# Swapping side chains on a nanobody against a VapC toxin

Our starting design was a nanobody, modelled with its three CDR loops against a Type II toxin-antitoxin system VapC family toxin from Myxococcales.

The nanobody: QVQLQESGGGLVQAGGSLRLSCAGSGRTFSKFYLAWFRQAPGKEREFVSSINTGGSAIVYRDSVKGRFTIARDNAANAVYLQMNSLKPEDTAVYYCAAINLMEGARYWGQGTQVTVSS

The target: MRLLLDTCALLWFVDDADQLSATARQQLADGDNEVFVSVASYWEIVIKYHKGRLELPCEPDEWFSAAVAEDALLDVEAPDITALHRLGSPGEHKDPFDRLLIATASRLDLAIVTSDVRFAPYGVKVVW

Predicted structure:
């Protein structure tokens, strides 16, 4: 299975936090699955860190680089964002980072690892 | 809401060892990234080492890699820093930190002095 972490799932996965569901944890630990991360999540983390909404034990670039290396995450480097305006708002989800994740998952046929119920109305596969 | 208390500092000869301890109260450490920082006189506080909430990822400042070891014991509500092959440049006040990523919260201990004589 090819999986795309949303931002919260990424944070919980790297932190080995209890908030990560048993299903998500099992799928992310399965060596047959490919786990992807988007620059959209890195950007959201940087914004929250500078706003004081997120704390990290080190600088965001150091944290993200270590997470990618330690957990063998695959970076989605150049998502095609040209169709974002056609995505619509069936779940009334307006967060631009989440919309980019949804568009990326739809185009690359990835399942999104997320606890956010607002992703499913877009027709993307959700793992939680 | 979490209180942190460091111990184990002191005076040691270069090449010696010390083990720092940090005990937590008020909240269990099981929900926190745990870290050690240090501050030498006239310098900014700097990162030394961290261990994630689950204990699966450990980071060290380059200058202490191979000499320092961080460990956590959630049952004892404690984090430790084993410092070997100490150098005079390791002289600083060492601070324990507990960090809740999603709450955006960071808690500090009072610090413990480490002095390494040549």

Residues are numbered sequentially along each chain, with no antibody scheme. Every structure and binding outcome here was predicted, with no experiment behind it.

The binder spanned two stretches of the target. On one, its N52, T53 and G54 hydrogen-bonded to the target's V14 and D15, K31 paired with D18, and M102 rested on the helical C8 and L11. On the other, a loop, the target's P57 was surrounded by the binder's Y33, F47, S50 and I99, while L101 and R106 held the target's E55 and L56.

A script chose the swaps, and each trial was compared with the best design so far, the baseline. Swapped positions always belong to the binder.

## S56Q

We began in CDR2, where S56 only grazed the target's D16. Our model suggested that S56Q hindered recognition, and the baseline stayed. The variant could not be placed reliably, so we can only guess that glutamine was too long here.

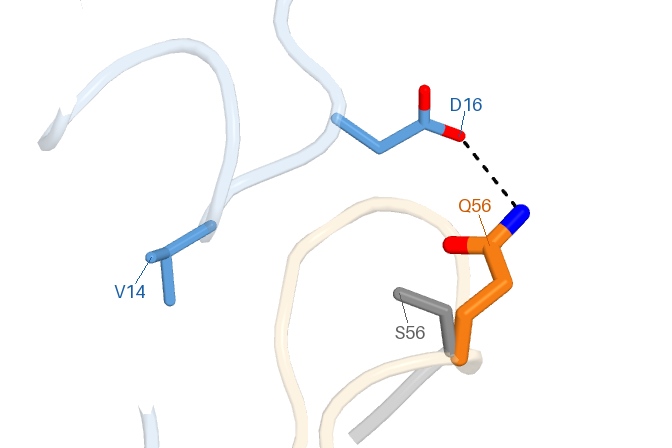
S56Q beside the target's V14 and D16, with the old side chain gray, the new one orange and target residues blue. In every panel, a dashed line is a polar contact in that particular model; the description keeps to bonds found in a majority of the models.

## G104K

G104, in CDR3, skimmed the target's loop from G52 to E55. Adding G104K was expected to weaken binding, and it was dropped. No dependable pose emerged. Lysine might seem a partner for the target's E55, but it may have been crowded, or repelled by the target's R53.

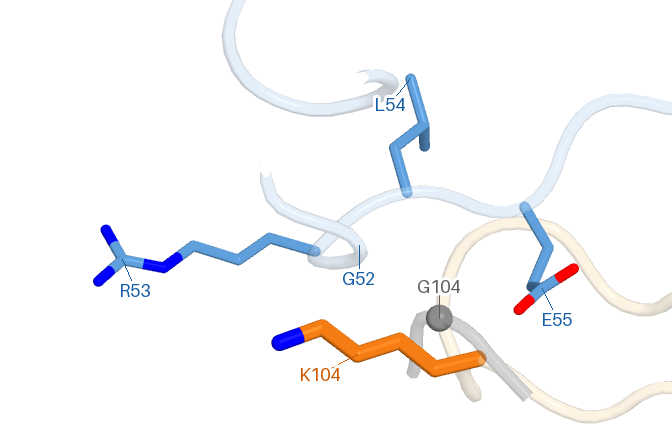
G104K with the target's G52, R53, L54 and E55.

## S50D

S50, in CDR2, lay against the target's P57. The prediction labelled S50D affinity-reducing, so serine stayed. The docking became uncertain, plausibly because a proline ring offers a buried carboxylate nothing to replace the water it loses.

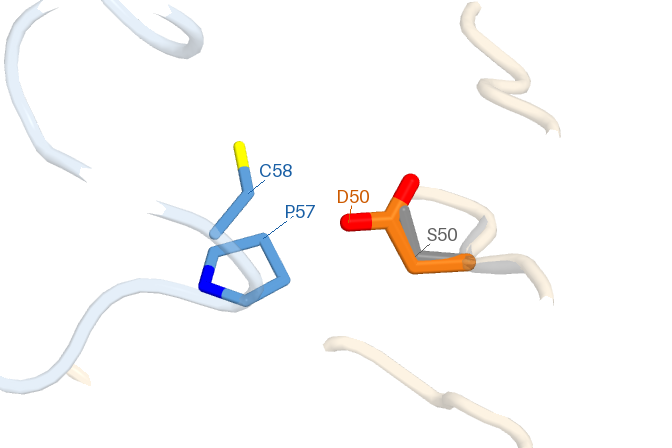
S50D, laid onto the earlier design's pose, with the target's P57 and C58.

## Y33D/N52D/T53R

Y33 touched the target's D15 and P57 and hydrogen-bonded to W63. The binder's N52 bonded to the backbone of the target's V14, and T53 to D15. Per the model, Y33D/N52D/T53R probably impaired recognition, and we set it aside. The complex had no trustworthy arrangement. New acids near the target's D15 could have been repelled, though no single swap can be blamed.

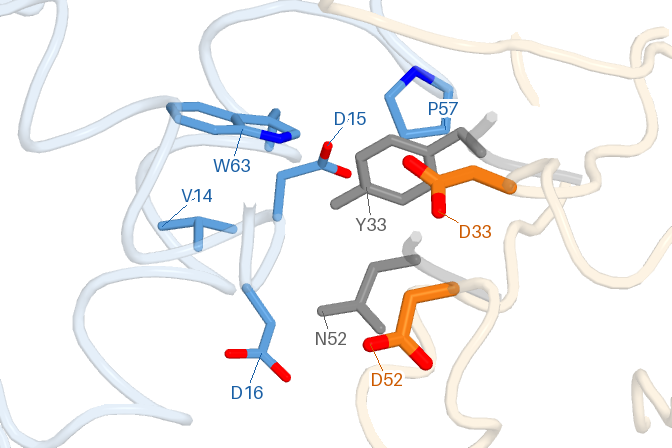
Y33D and N52D with the target's V14, D15, D16, P57 and W63.

## N100L/L101I/A105L

In CDR3, N100 and A105 merely brushed the target's E55, while L101 bonded to it backbone to backbone and leaned on L56. Our model suggested that N100L/L101I/A105L enhanced recognition, making this the new baseline.

I101 kept the backbone bond and now met the target's D15 and L54. Both new leucines remained peripheral, and the binder's Y33 lost touch with D15. Isoleucine favors an extended backbone and may have steadied the pairing with E55, but the credit belongs to the set.

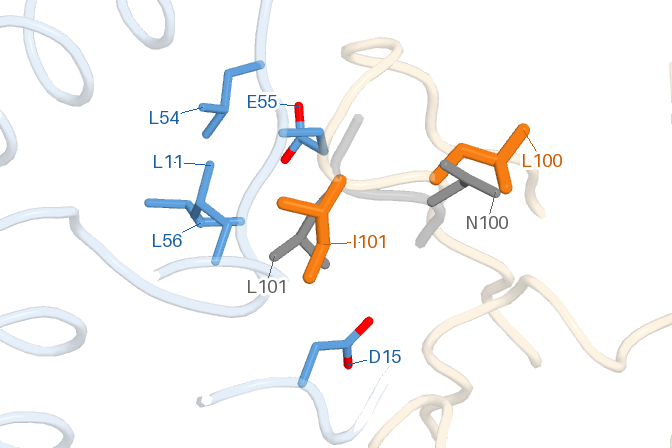
L101I and N100L with the target's L11, D15, L54, E55 and L56.

## Y33T

In this baseline, Y33 in CDR1 simply rested on the target's P57. Adding Y33T was predicted to tighten binding, and it was carried forward.

Threonine kept P57 and hydrogen-bonded to the target's D15. Elsewhere, the binder's I101 settled against E55, and G54 lost its backbone bond to D15. Threonine probably suited a spot between a proline and an acid because it offers both a methyl group and a hydroxyl at short reach.

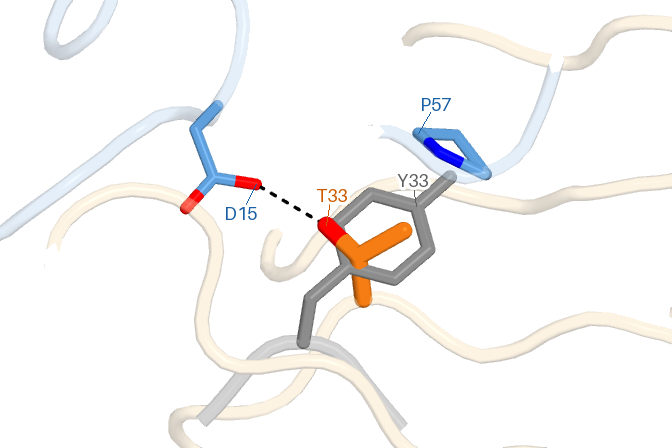
Y33T with the target's D15 and P57.

## T53S/G104N/R106K

T53 bonded to both the side chain and backbone of the target's D15, and G104 skimmed the G52 to E55 loop. The binder's R106 formed a salt bridge with the target's E55 and bonded to the L56 backbone. The computed annotation for T53S/G104N/R106K was affinity-reducing, leaving the baseline unchanged.

N104 gained bonds to the backbones of the target's G52 and E55. However, S53 bonded only to backbone, at D15 and D16, and K106 kept the salt bridge without the L56 bond. Lysine lacks arginine's spread of donors, and those losses may have outweighed the gains.

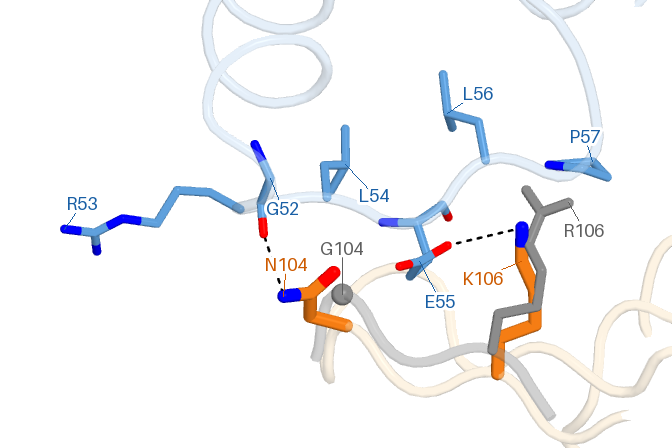
G104N and R106K with the target's loop from G52 to P57.

## N52W/L100Y/G104R

N52 bonded to the target's V14 backbone and touched D15, whereas L100 and G104 sat at the fringe near E55. Per the model, N52W/L100Y/G104R probably impaired recognition severely, and it was discarded.

Yet each new residue found partners on the target: W52 met V14, W63 and A67, Y100 met D15, and R104 reached G52 and R53. What disappeared were the hydrogen bonds from the binder's position 52 to V14 and from T33 to D15. Added bulk may have been a poor trade for well-placed polar contacts.

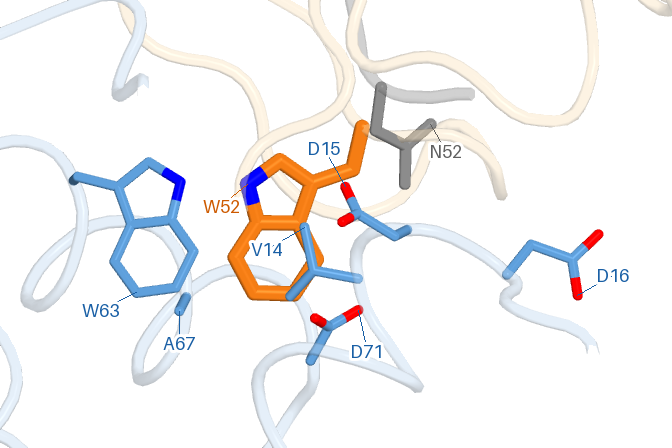
N52W with the target's V14, D15, D16, W63, A67 and D71.

## S56T/M102I/G104A

S56 lay loosely near the target's D16 and E70, M102 covered C8, L11 and W12, and G104 still skirted the loop. Our model suggested that S56T/M102I/G104A left recognition about the same, so the baseline stood.

I102 kept the target's L11 and W12 but lost C8, A104 nestled against R53 and L54, and T56 stayed marginal. These modest changes may each have been tolerated, or may have cancelled out.

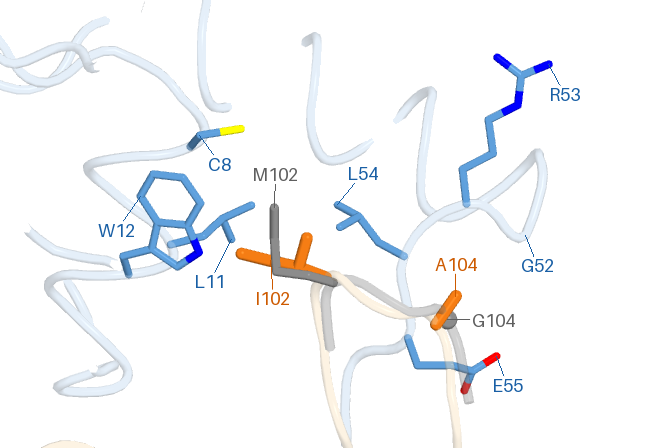
M102I and G104A with the target's C8, L11, W12 and G52 to E55.

## S56D

Here S56, with its faint contacts to the target's D16 and E70, was swapped alone. Adding S56D was expected to weaken binding, and serine remained. The new carboxylate sat close to that of the target's D16, making repulsion the likely cause.

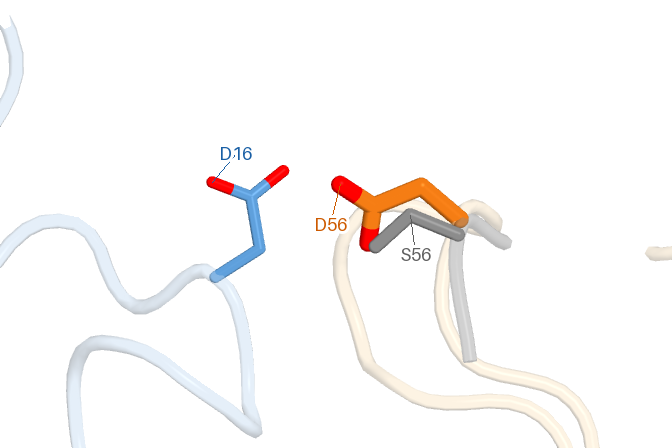
S56D with the target's D16.

## L100V

L100 hardly reached the target's E55. L100V came out as affinity-neutral in the prediction and was not adopted. Valine made no lasting target contact, although the binder's G54 and S56 gained hydrogen bonds to D15 and D16 respectively. Leucine itself therefore seemed dispensable here.

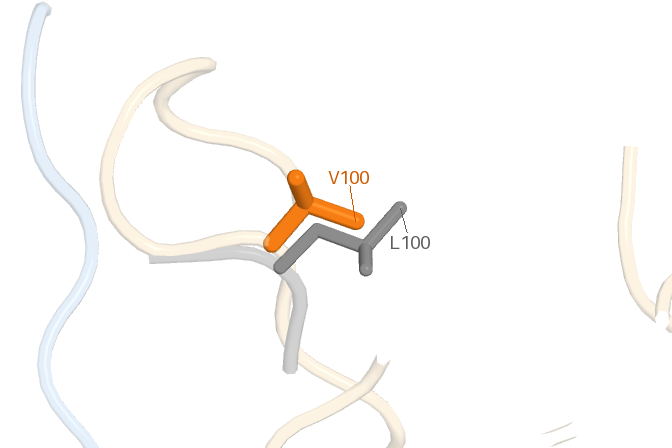
L100V, with no target residue near enough to be drawn.

## G54R/I99L/G104W

G54 lightly touched the target's D15 and D16, I99 lay against E55 and P57, and G104 bordered the loop. Per the model, G54R/I99L/G104W probably impaired recognition badly, and it was rejected. No credible pose was found. Large residues in place of glycines could have crowded the interface or strained the loops, but the effects cannot be separated from that of I99L.

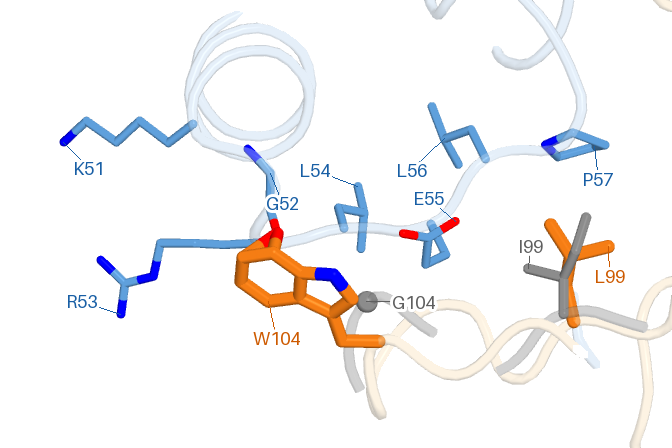
G104W and I99L with the target's K51 to P57.

## N52H

N52 still bonded to the target's V14 backbone and touched D15. Our model suggested that N52H hindered recognition, so asparagine stayed. Histidine preserved both interactions and added packing against V14, so the contacts did not explain the result.

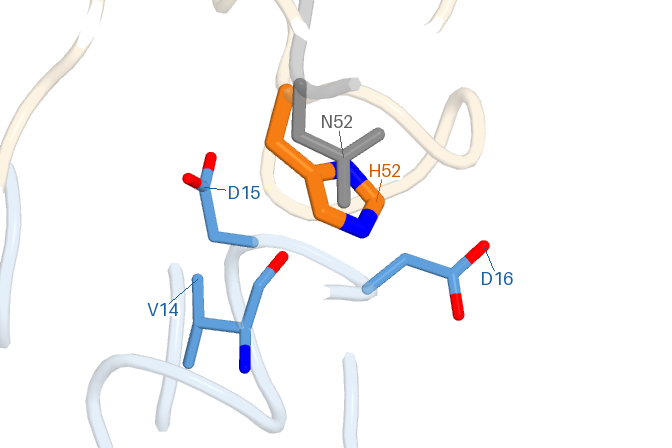
N52H with the target's V14, D15 and D16.

## A57L

The binder's A57, in CDR2, scarcely touched the target's V14. Adding A57L was predicted to tighten binding, and it joined the baseline.

Leucine reached the target's helix at A66, A67 and E70, while the binder's N52 and S56 gained hydrogen bonds to D16. Alanines leave an accessible nonpolar surface on a helix, and the longer side chain probably helped by covering it.

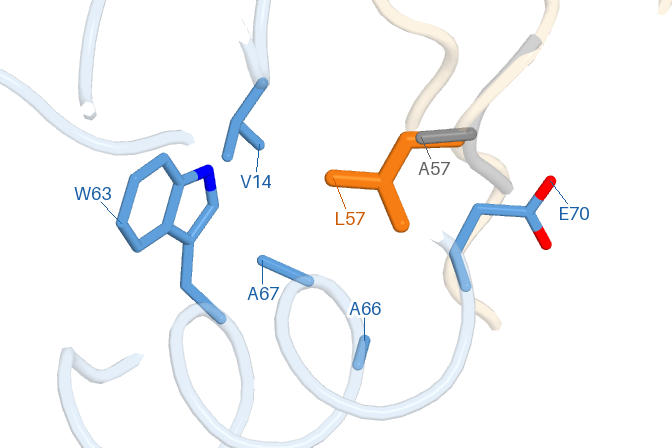
A57L with the target's V14, W63, A66, A67 and E70.

## T33Y

T33 bonded to the target's D15 and touched P57, and this swap restored the original tyrosine. The predicted annotation for T33Y was affinity-reducing, so threonine was retained.

Tyrosine touched both residues and bonded to the target's W63, and the binder's T53 gained a bond to D15. But position 33 no longer bonded to D15, and N52 lost its bond to D16. As with Y33T, the short hydroxyl aimed at D15 appeared the better fit.

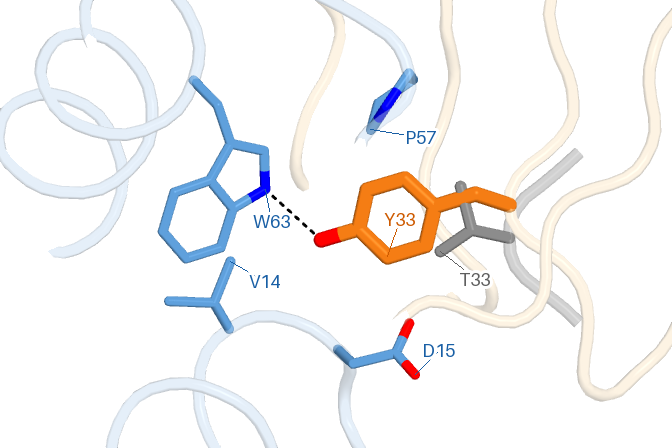
T33Y with the target's V14, D15, P57 and W63.

## A35P

A35, in CDR1, made only glancing contact with the target's P57. Per the model, A35P probably left recognition intact, and the baseline was kept. Proline closed up against P57 while the binder's I101 lost contact with the target's L56, perhaps an even exchange.

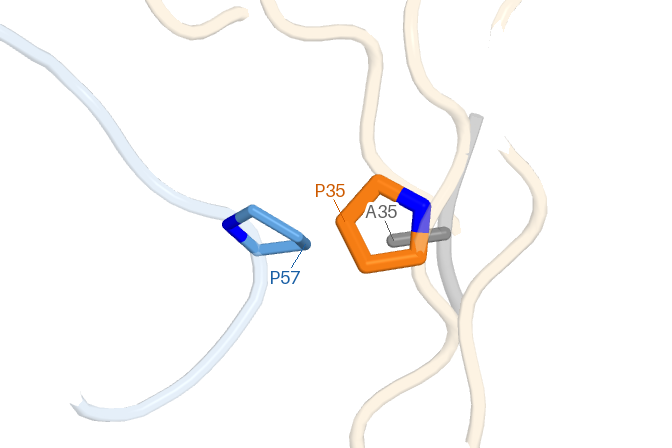
A35P with the target's P57.

## Y33T/A57L/N100L/L101I/A105L, and what the target asks for

The best design overall carried these five swaps. It had a confidently modelled interface and was predicted to bind far better than the start.

Its sequence: QVQLQESGGGLVQAGGSLRLSCAGSGRTFSKFTLAWFRQAPGKEREFVSSINTGGSLIVYRDSVKGRFTIARDNAANAVYLQMNSLKPEDTAVYYCAAILIMEGLRYWGQGTQVTVSS

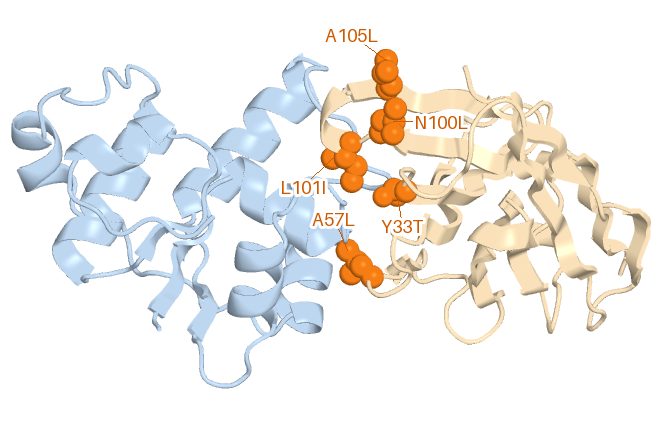
The whole final complex, with the target pale blue, the binder pale orange and side chains that differ from the start as orange spheres.

The predictions favored compact, neutral hydrogen-bonding residues facing the target's V14, D15 and D16: the binder's T33, N52, T53 and S56. Around the target's P57, they favored uncharged packing from the binder's T33, F47, S50 and I99. The target's E55 and L56 were held by the binder's I101, with its backbone bond, and R106, with its salt bridge and hydrogen bond. Nonpolar side chains suited the helices, with the binder's M102 on C8, L11 and W12, and its L57 on A66, A67 and E70.

The predictions disfavored acids at binder positions 50 and 56, glutamine at 56, and rings at 33 and 52. Every variant with more than alanine at 104 also fared worse, although only lysine was tried alone. Extra contacts were no guarantee of progress, and the favored design extended its nonpolar coverage while keeping short polar side chains beside the target's aspartates.